The target was the bacterial protein-export chaperone SecB.

Target sequence: MKFKEFALLKLNFDLNDDFKVEDTDTNIEMTPEITMSHQFIEEKKQLVVVLGLRQLTGNIPYRFEIKAGSLFQFANIPEENILKQLATINCPAIIFPYVRETIADLTRRAGFPPLHLDPINFIQLAKEREIQQKKKVGESEKIAE

Starting minibinder sequence: NDDDDTPVYPLKYRIRIVLDQFYIDEKGRKVRHVLQIVKLYLYDKDGNEKFLSENEYDFDYVQ

Here is the predicted structure of the unmutated complex.
């Protein structure tokens, strides 16, 4: 697997004019959302992975939405289990540091202390996503067949 | 609705700004010193917070 391309597909960053600073409170609570999607193009043996991070609400000084895409080239078509692991763990882990740096830079340029988001354990995210996908697809319904 | 079917996984960050100071360094440059503590949580399938990590970020940068 070769990393071919990286692109910021969406970059929105806005100040929150309604943000209220309390003199006695220096705590900020953020509830950002991660999105992950992928598509494998068999003709080209290429994997496209899109990682999104968005903070659209809350009493915080800014709001943002970032989508980052990467292209990965394969010599051979990988097995489905390996492809799923790459698309939900390895590839997002390669992309996320760029998203973290983008947020830190934007917040600094806006005159705030740079926001350093902690690294994310994509193994845990993939496990939780896999459990949710099994429930959504209705795996028990297939057993009745 | 009109959004893609991409699953959404919420996170929680709790960020405490412990220190945020300005000073002039020995070369006359305006410097900002920030100390922040960042806590990261995931949400399980039942919607409960699951603590993952806590890190301290102590840094200086030229304005």
């Amino acid at each position: 697997m070769k990393f071919k391309e990286f692109a910021l597909l969406k970059l929105n960053f806005d100040l929150n004019d309604d943000f209220k600073v309390e003199d006695t409170d220096t705590n900020i609570e953020m509830t950002p959302e991660i999105t992950m999607s992928h598509q494998f193009i068999e003709e080209k043996k290429q994997l496209v992975v899109v990682l999104g991070l968005r903070q659209l609400t809350g009493n915080i000084p800014y709001r943002f939405e970032i989508k980052a895409g990467s292209l990965f080239q394969f010599a051979n078509i990988p097995e489905e289990n390996i492809l799923k692991q790459l698309a939900t763990i390895n590839c997002p882990a390669i992309i996320f540091p760029y998203v973290r740096e983008t947020i830190a830079d934007l917040t600094r340029r806006a005159g705030f202390p740079p926001l350093h988001l902690d690294p994310i354990n994509f193994i845990q995210l993939a496990k939780e996503r896999e459990i949710q996908q099994k429930k959504k697809v209705g795996e028990s319904e297939k057993i009745a067949e | 609705n009109d959004d893609d079917d991409t699953p959404v996984y919420p996170l929680k960050y709790r960020i405490r700004i412990v220190l945020d100071q300005f000073y002039i360094d020995e070369k006359g440059r305006k410097v900002r010193h920030v100390l922040q503590i960042v806590k990261l949580y995931l949400y399980d399938k039942d919607g409960n917070e699951k603590f993952l990590s806590e890190n301290e970020y102590d840094f200086d940068y030229v304005q």

All structures and binding effects reported here were computed, and would need to be confirmed by experiment.

In step 1, P7->I and V18->L on the binder sent predicted binding up relative to the starting sequence. P7, in the binder's first strand, had only grazed the target. I7 formed a backbone hydrogen bond with target M36 and rested against target R129, and binder Y57 gained a hydrogen bond to target R100. Isoleucine has the backbone NH that proline lacks, so it probably extended the pairing between strands. Position 18 made no lasting contact with either side chain, although neither change was tested alone. Both were carried forward into the parent sequence.

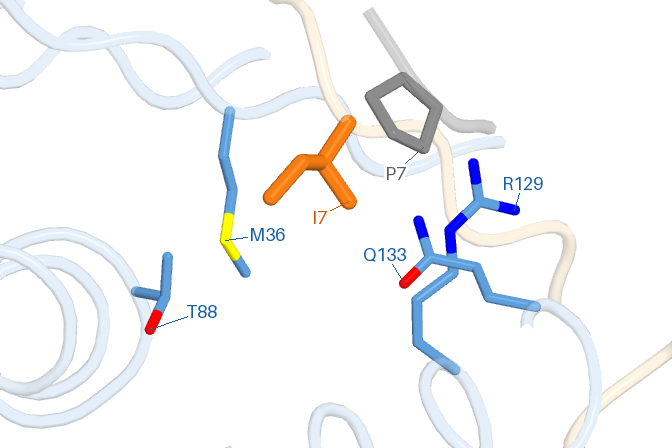
P7->I, with the old side chain in gray, the new one in orange, and target M36, T88, R129 and Q133 in blue. Only one of the repeated predictions is pictured each time, with dashes for its possible hydrogen bonds; the text follows the consensus of the predictions, so the two can differ.

Judged against the parent sequence, Y13->I, Q36->Y and V38->N in step 2 conferred greatly diminished predicted binding. Binder Y13 had lain against target P32, L117 and D118. In the second strand, Q36 had hydrogen-bonded to the backbone of target P114 and H116, and V38 had touched target D118. The variant could not be placed reliably on the target. Disruption around this target loop was a plausible cause, but no single change could be blamed.

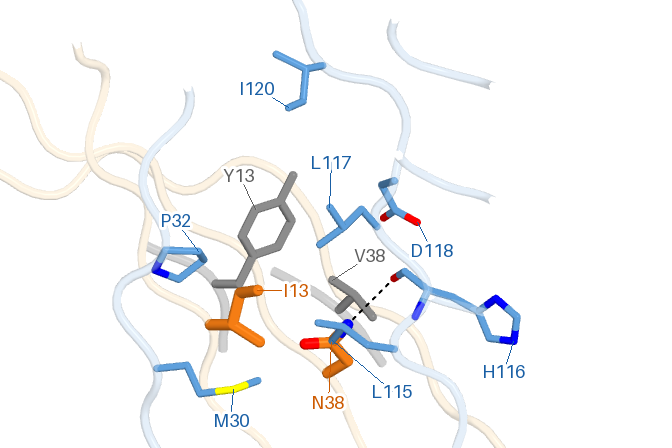
Y13->I and V38->N beside target M30, P32, L117 and D118.

For T6->K with Y13->N, in step 3, the result was that modelled binding deteriorated sharply. T6, in the binder's opening loop, had rested on target T35, while Y13 had paired its backbone with target M30. No dependable complex emerged to show the new contacts. A polar asparagine may have been a poor partner for target P32 and L117, though its effect could not be separated from that of the lysine.

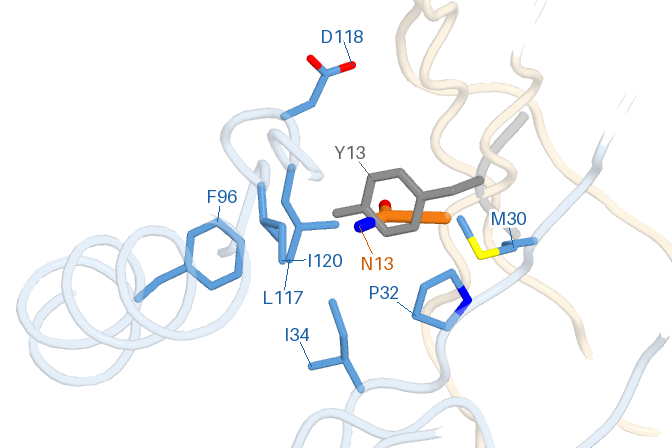
Y13->N among target M30, P32, F96, L117 and D118.

The Y9->F mutant of step 4 was expected to bind about as well as the parent sequence, and was not kept. Both rings at this first-strand position lay against target M36, L125 and R129, and the backbone bond to target I34 persisted. F9 gave up packing with target I34 and reached target E128 and Q132. The tyrosine hydroxyl therefore seemed dispensable.

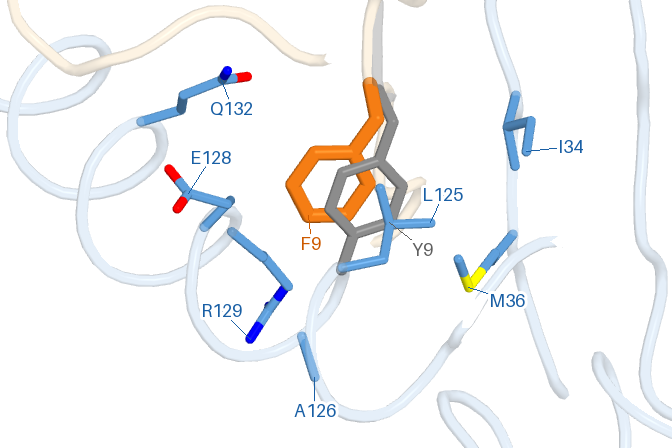
Y9->F with target I34, M36, L125, E128, R129 and Q132.

When the binder carried Y57->L and Y61->F, in step 5, its affinity was predicted to fall steeply. Both residues sat in the third strand, where Y57 had hydrogen-bonded to target R100 and D118 and leaned on target H116, and Y61 had met target R108 and P114. The variant had no trustworthy bound structure. Losing both hydroxyls and the ring at position 57 probably deprived this polar patch of hydrogen bonds and packing.

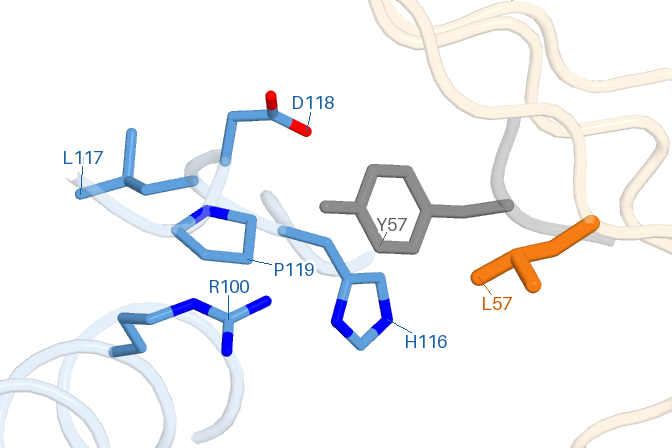
Y57->L laid onto the parent pose, near target R100, H116 and D118.

In step 6, R32->Y on the binder left computed binding about flat, and the parent sequence was retained. R32, in the second strand, had touched target P113, whereas Y32 found no steady partner. The first strand lost packing with target I28 and P113, but binder R16 gained a salt bridge to target D25, L18 met that same residue, and L19 paired with the backbone of target T24. These gains may have offset the losses.

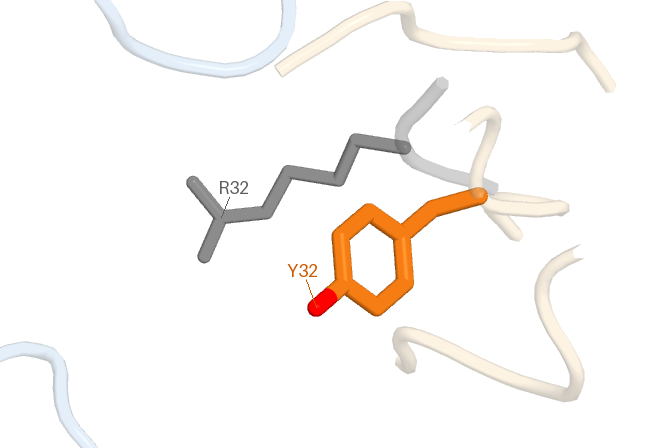
R32->Y, with the old binder laid onto the new pose and no target residue close enough to draw.

Compared with the parent sequence, R32->H, Q36->F and L52->T in step 7 conferred much weaker predicted binding, with no reliable placement on the target. Binder R32 had contacted target P113, and third-strand L52 had only brushed target Q124. Phenylalanine cannot reproduce the side-chain hydrogen bonds that Q36 had made to the backbone of target P114 and H116, which made that change a likely, though unproven, contributor.

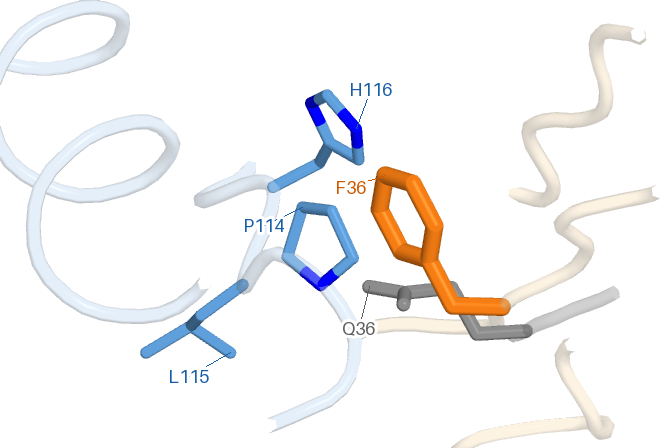
Q36->F laid onto the parent pose, beside target P114, L115 and H116.

The finding for R16->M, I17->L and R32->P in step 8 was that modelled binding deteriorated severely. Binder R16 had been marginal to the interface, but I17 had paired with the backbone of target T26 and, like R32, touched target P113. The new contacts could not be determined. Proline may have distorted the second strand, and leucine favors strand geometry less than isoleucine does, but these effects were not separated.

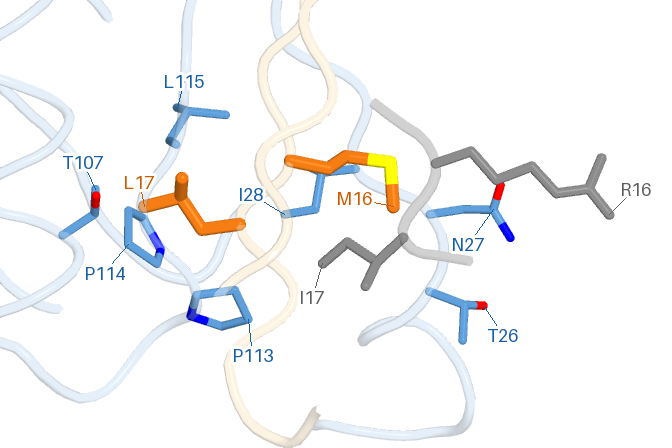
I17->L and R16->M laid onto the parent pose, near target T26, N27, I28 and P113.

The step 9 mutant, with I7->M, I15->F and D20->I, was expected to bind far less avidly than the parent sequence. All three changes lay in the first strand. I7 had engaged target M36 and R129, I15 had nestled among target I28, M30 and L115, and D20 had scarcely reached target P113. No convincing complex was obtained. A phenyl ring may have been too bulky at position 15, although the other changes could also have contributed.

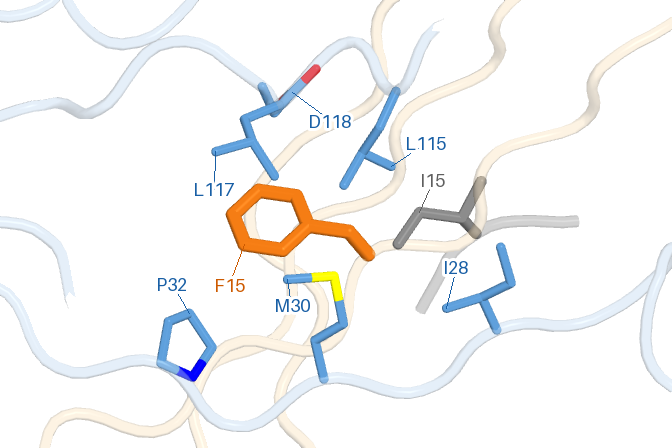
I15->F laid onto the parent pose, among target I28, M30, L115 and L117.

With R16->V on the binder in step 10, affinity was predicted to hold roughly steady, and the change was not adopted. Arginine had made only glancing contact with target T26 and N27, and valine did the same while also grazing target D25. This side chain appeared to contribute little, which would explain why its length and charge could be given up.

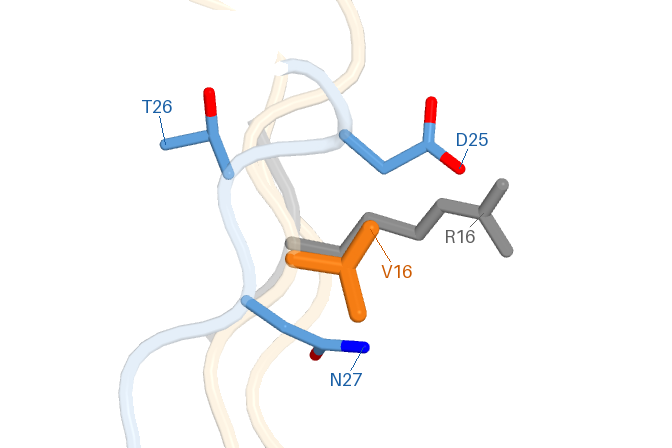
R16->V next to target D25, T26 and N27.

In step 11, I7->W on the binder brought predicted binding down from that of the parent sequence. W7 still lay against target R129, but its backbone bond to target M36 was gone, as was the one between binder L11 and target P32. Binder Y9 also lost contact with target R129, although L11 gained one with target L125. The large indole seemed to disturb pairing along the strand.

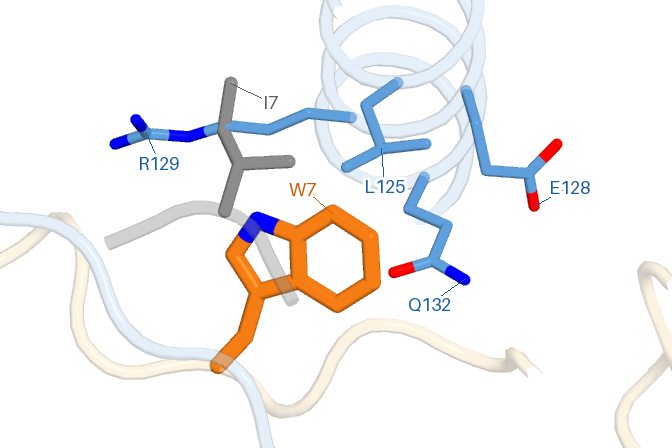
I7->W, with the old binder laid onto the new pose, near target L125, E128, R129 and Q132.

Judged against the parent sequence, I7->T in step 12 conferred diminished computed binding. T7 kept both the backbone bond to target M36 and the contact with target R129. Links from binder T6 to target T35 and binder Y57 to target R100 lapsed, but they had also lapsed without evident cost in steps 4 and 10, so the contacts did not explain the drop. A larger, fully nonpolar branched side chain may simply have filled the site better.

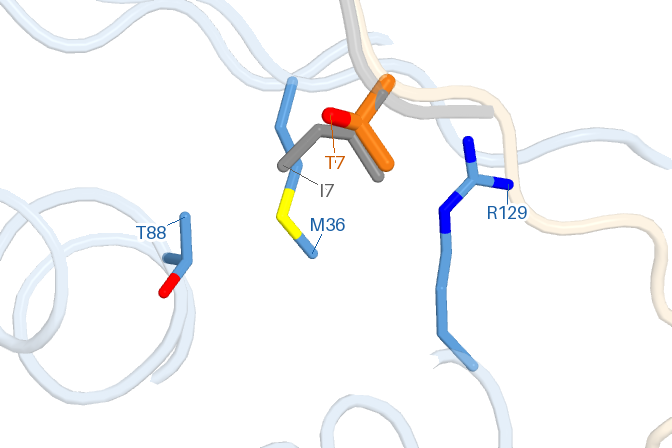
I7->T with target M36, T88 and R129.

For L42->K, in step 13, the result was that predicted binding deteriorated drastically. L42, in the binder's second strand, had rested against L125 and E128 on a target helix. Lysine might in principle have paired with the glutamate, yet the variant yielded no credible bound arrangement. Placing a charge against target L125, or disturbing the binder's own packing, could account for the effect of this single change.

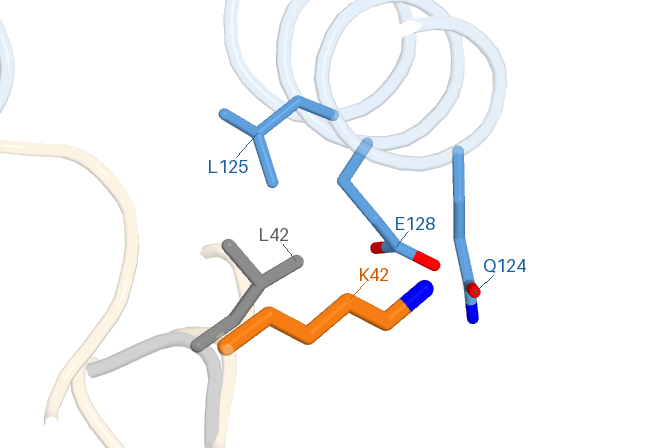
L42->K laid onto the parent pose, facing target Q124, L125 and E128.

The D5->G mutant of step 14 was expected to bind more avidly than the parent sequence, and replaced it. This loop position only skimmed target M36 before and after. Elsewhere, new hydrogen bonds joined binder R32 to the backbone of target F112, binder Y61 to target H116, and the backbone of binder V62 to target R108, while binder F59 left target P114. Greater flexibility or the removal of a charge may have let the binder settle differently, but the local contacts offered no explanation.

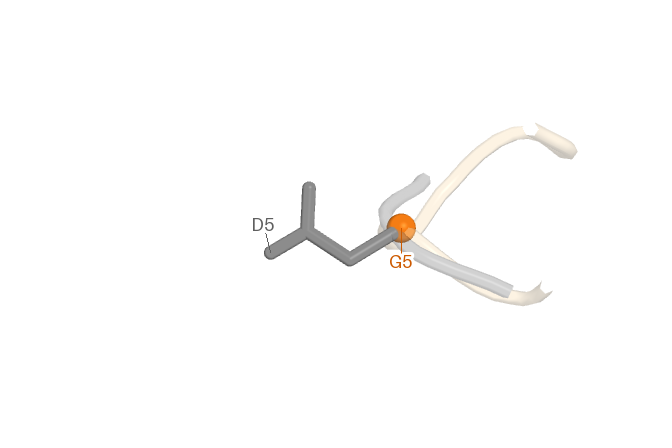
D5->G, with no target residue close enough to draw.

When the binder carried I15->F, V34->I and Y61->M, in step 15, its predicted affinity fell far below that of the parent sequence, and its position on the target became uncertain. I15 had sat among target I28, M30 and L115, and V34 against target P113. Y61 had covered target R108, P114 and H116, donating or accepting a hydrogen bond at H116 that methionine would mimic poorly. Crowding by F15 was again possible, but again was not isolated.

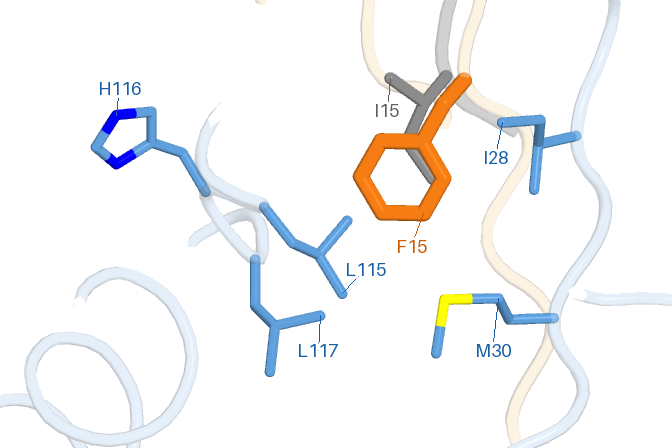
I15->F with target I28, M30, L115, H116 and L117.

In step 16, Y13->V on the binder moved computed binding up, and the change entered the parent sequence. V13 kept the backbone bond to target M30 and the packing with target P32 and L117. It gave up tyrosine's contacts with target D118 and pressed against target M30, which binder I15 no longer touched. Nearby, binder L11, K12 and R14 gained packing with target P32, T31 and E29, respectively. A compact, strand-favoring residue probably let the strands fit more closely. Loss of the tyrosine alone was thus unlikely to explain steps 2 and 3.

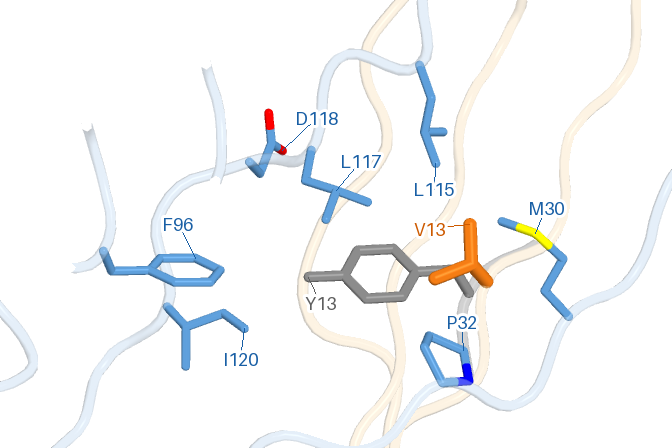
Y13->V among target M30, P32, F96, L117 and D118.

Set against the parent sequence, P10->L, K45->R and N55->V in step 17 conferred improved predicted binding, and all were kept. In the first strand, P10 had hardly met target P32 and E33, whereas L10 rested on target T31. Binder loop residue 45 shifted from target I131 to Q132, near the like charge of target K136. In the third strand, V55 stayed against target D118 but lost asparagine's hydrogen bond to it. Leucine and valine suit strands better than proline and asparagine, so a more regular sheet may have helped, although no change could be credited individually.

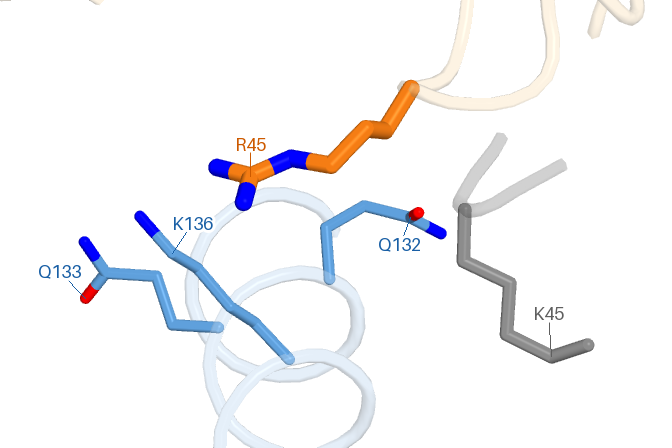
K45->R, with the old binder laid onto the new pose, near target Q132, Q133 and K136.

The best design overall came from step 17 and combined D5->G, P7->I, P10->L, Y13->V, V18->L, K45->R and N55->V. It was predicted to bind far better than the starting sequence, and its interface was modelled with confidence.

Final sequence: NDDDGTIVYLLKVRIRILLDQFYIDEKGRKVRHVLQIVKLYLYDRDGNEKFLSEVEYDFDYVQ

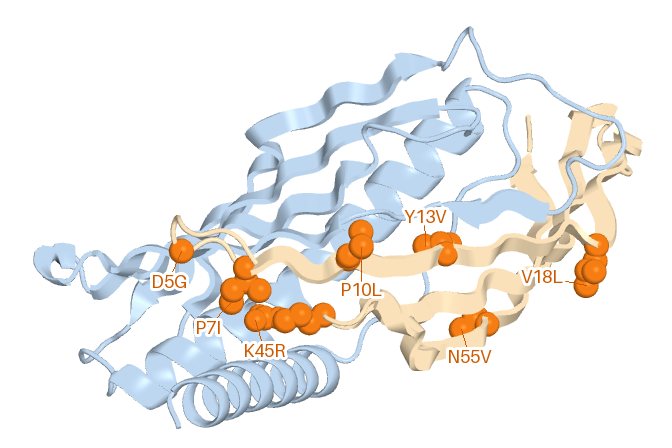
The final complex, with the target in pale blue, the binder in pale orange, and side chains that differ from the start as orange spheres.

Overall, the predictions favored a binder whose first strand paired edge to edge with SecB, through backbone bonds from positions 7, 9, 11, 13, 15 and 17 to target M36, I34, P32, M30, I28 and T26. They preferred isoleucine at binder position 7 and valine over tyrosine at 13, and accepted tyrosine or phenylalanine at 9. The best design kept aliphatic residues at 11, 15 and 17. Glycine was favored at loop position 5, while positions 16 and 32 tolerated valine and tyrosine, respectively.

The other strands supplied a nonpolar L42 against the target helix and hydrogen bonds from binder Q36, S53, Y57 and Y61 to the target loop spanning P114 to D118. The predictions argued most directly against lysine at binder position 42 and tryptophan or threonine at 7. On the weaker evidence of combined changes, they also favored avoiding proline within the strands, phenylalanine at 15, asparagine at 13, and replacement of Q36, Y57 or Y61.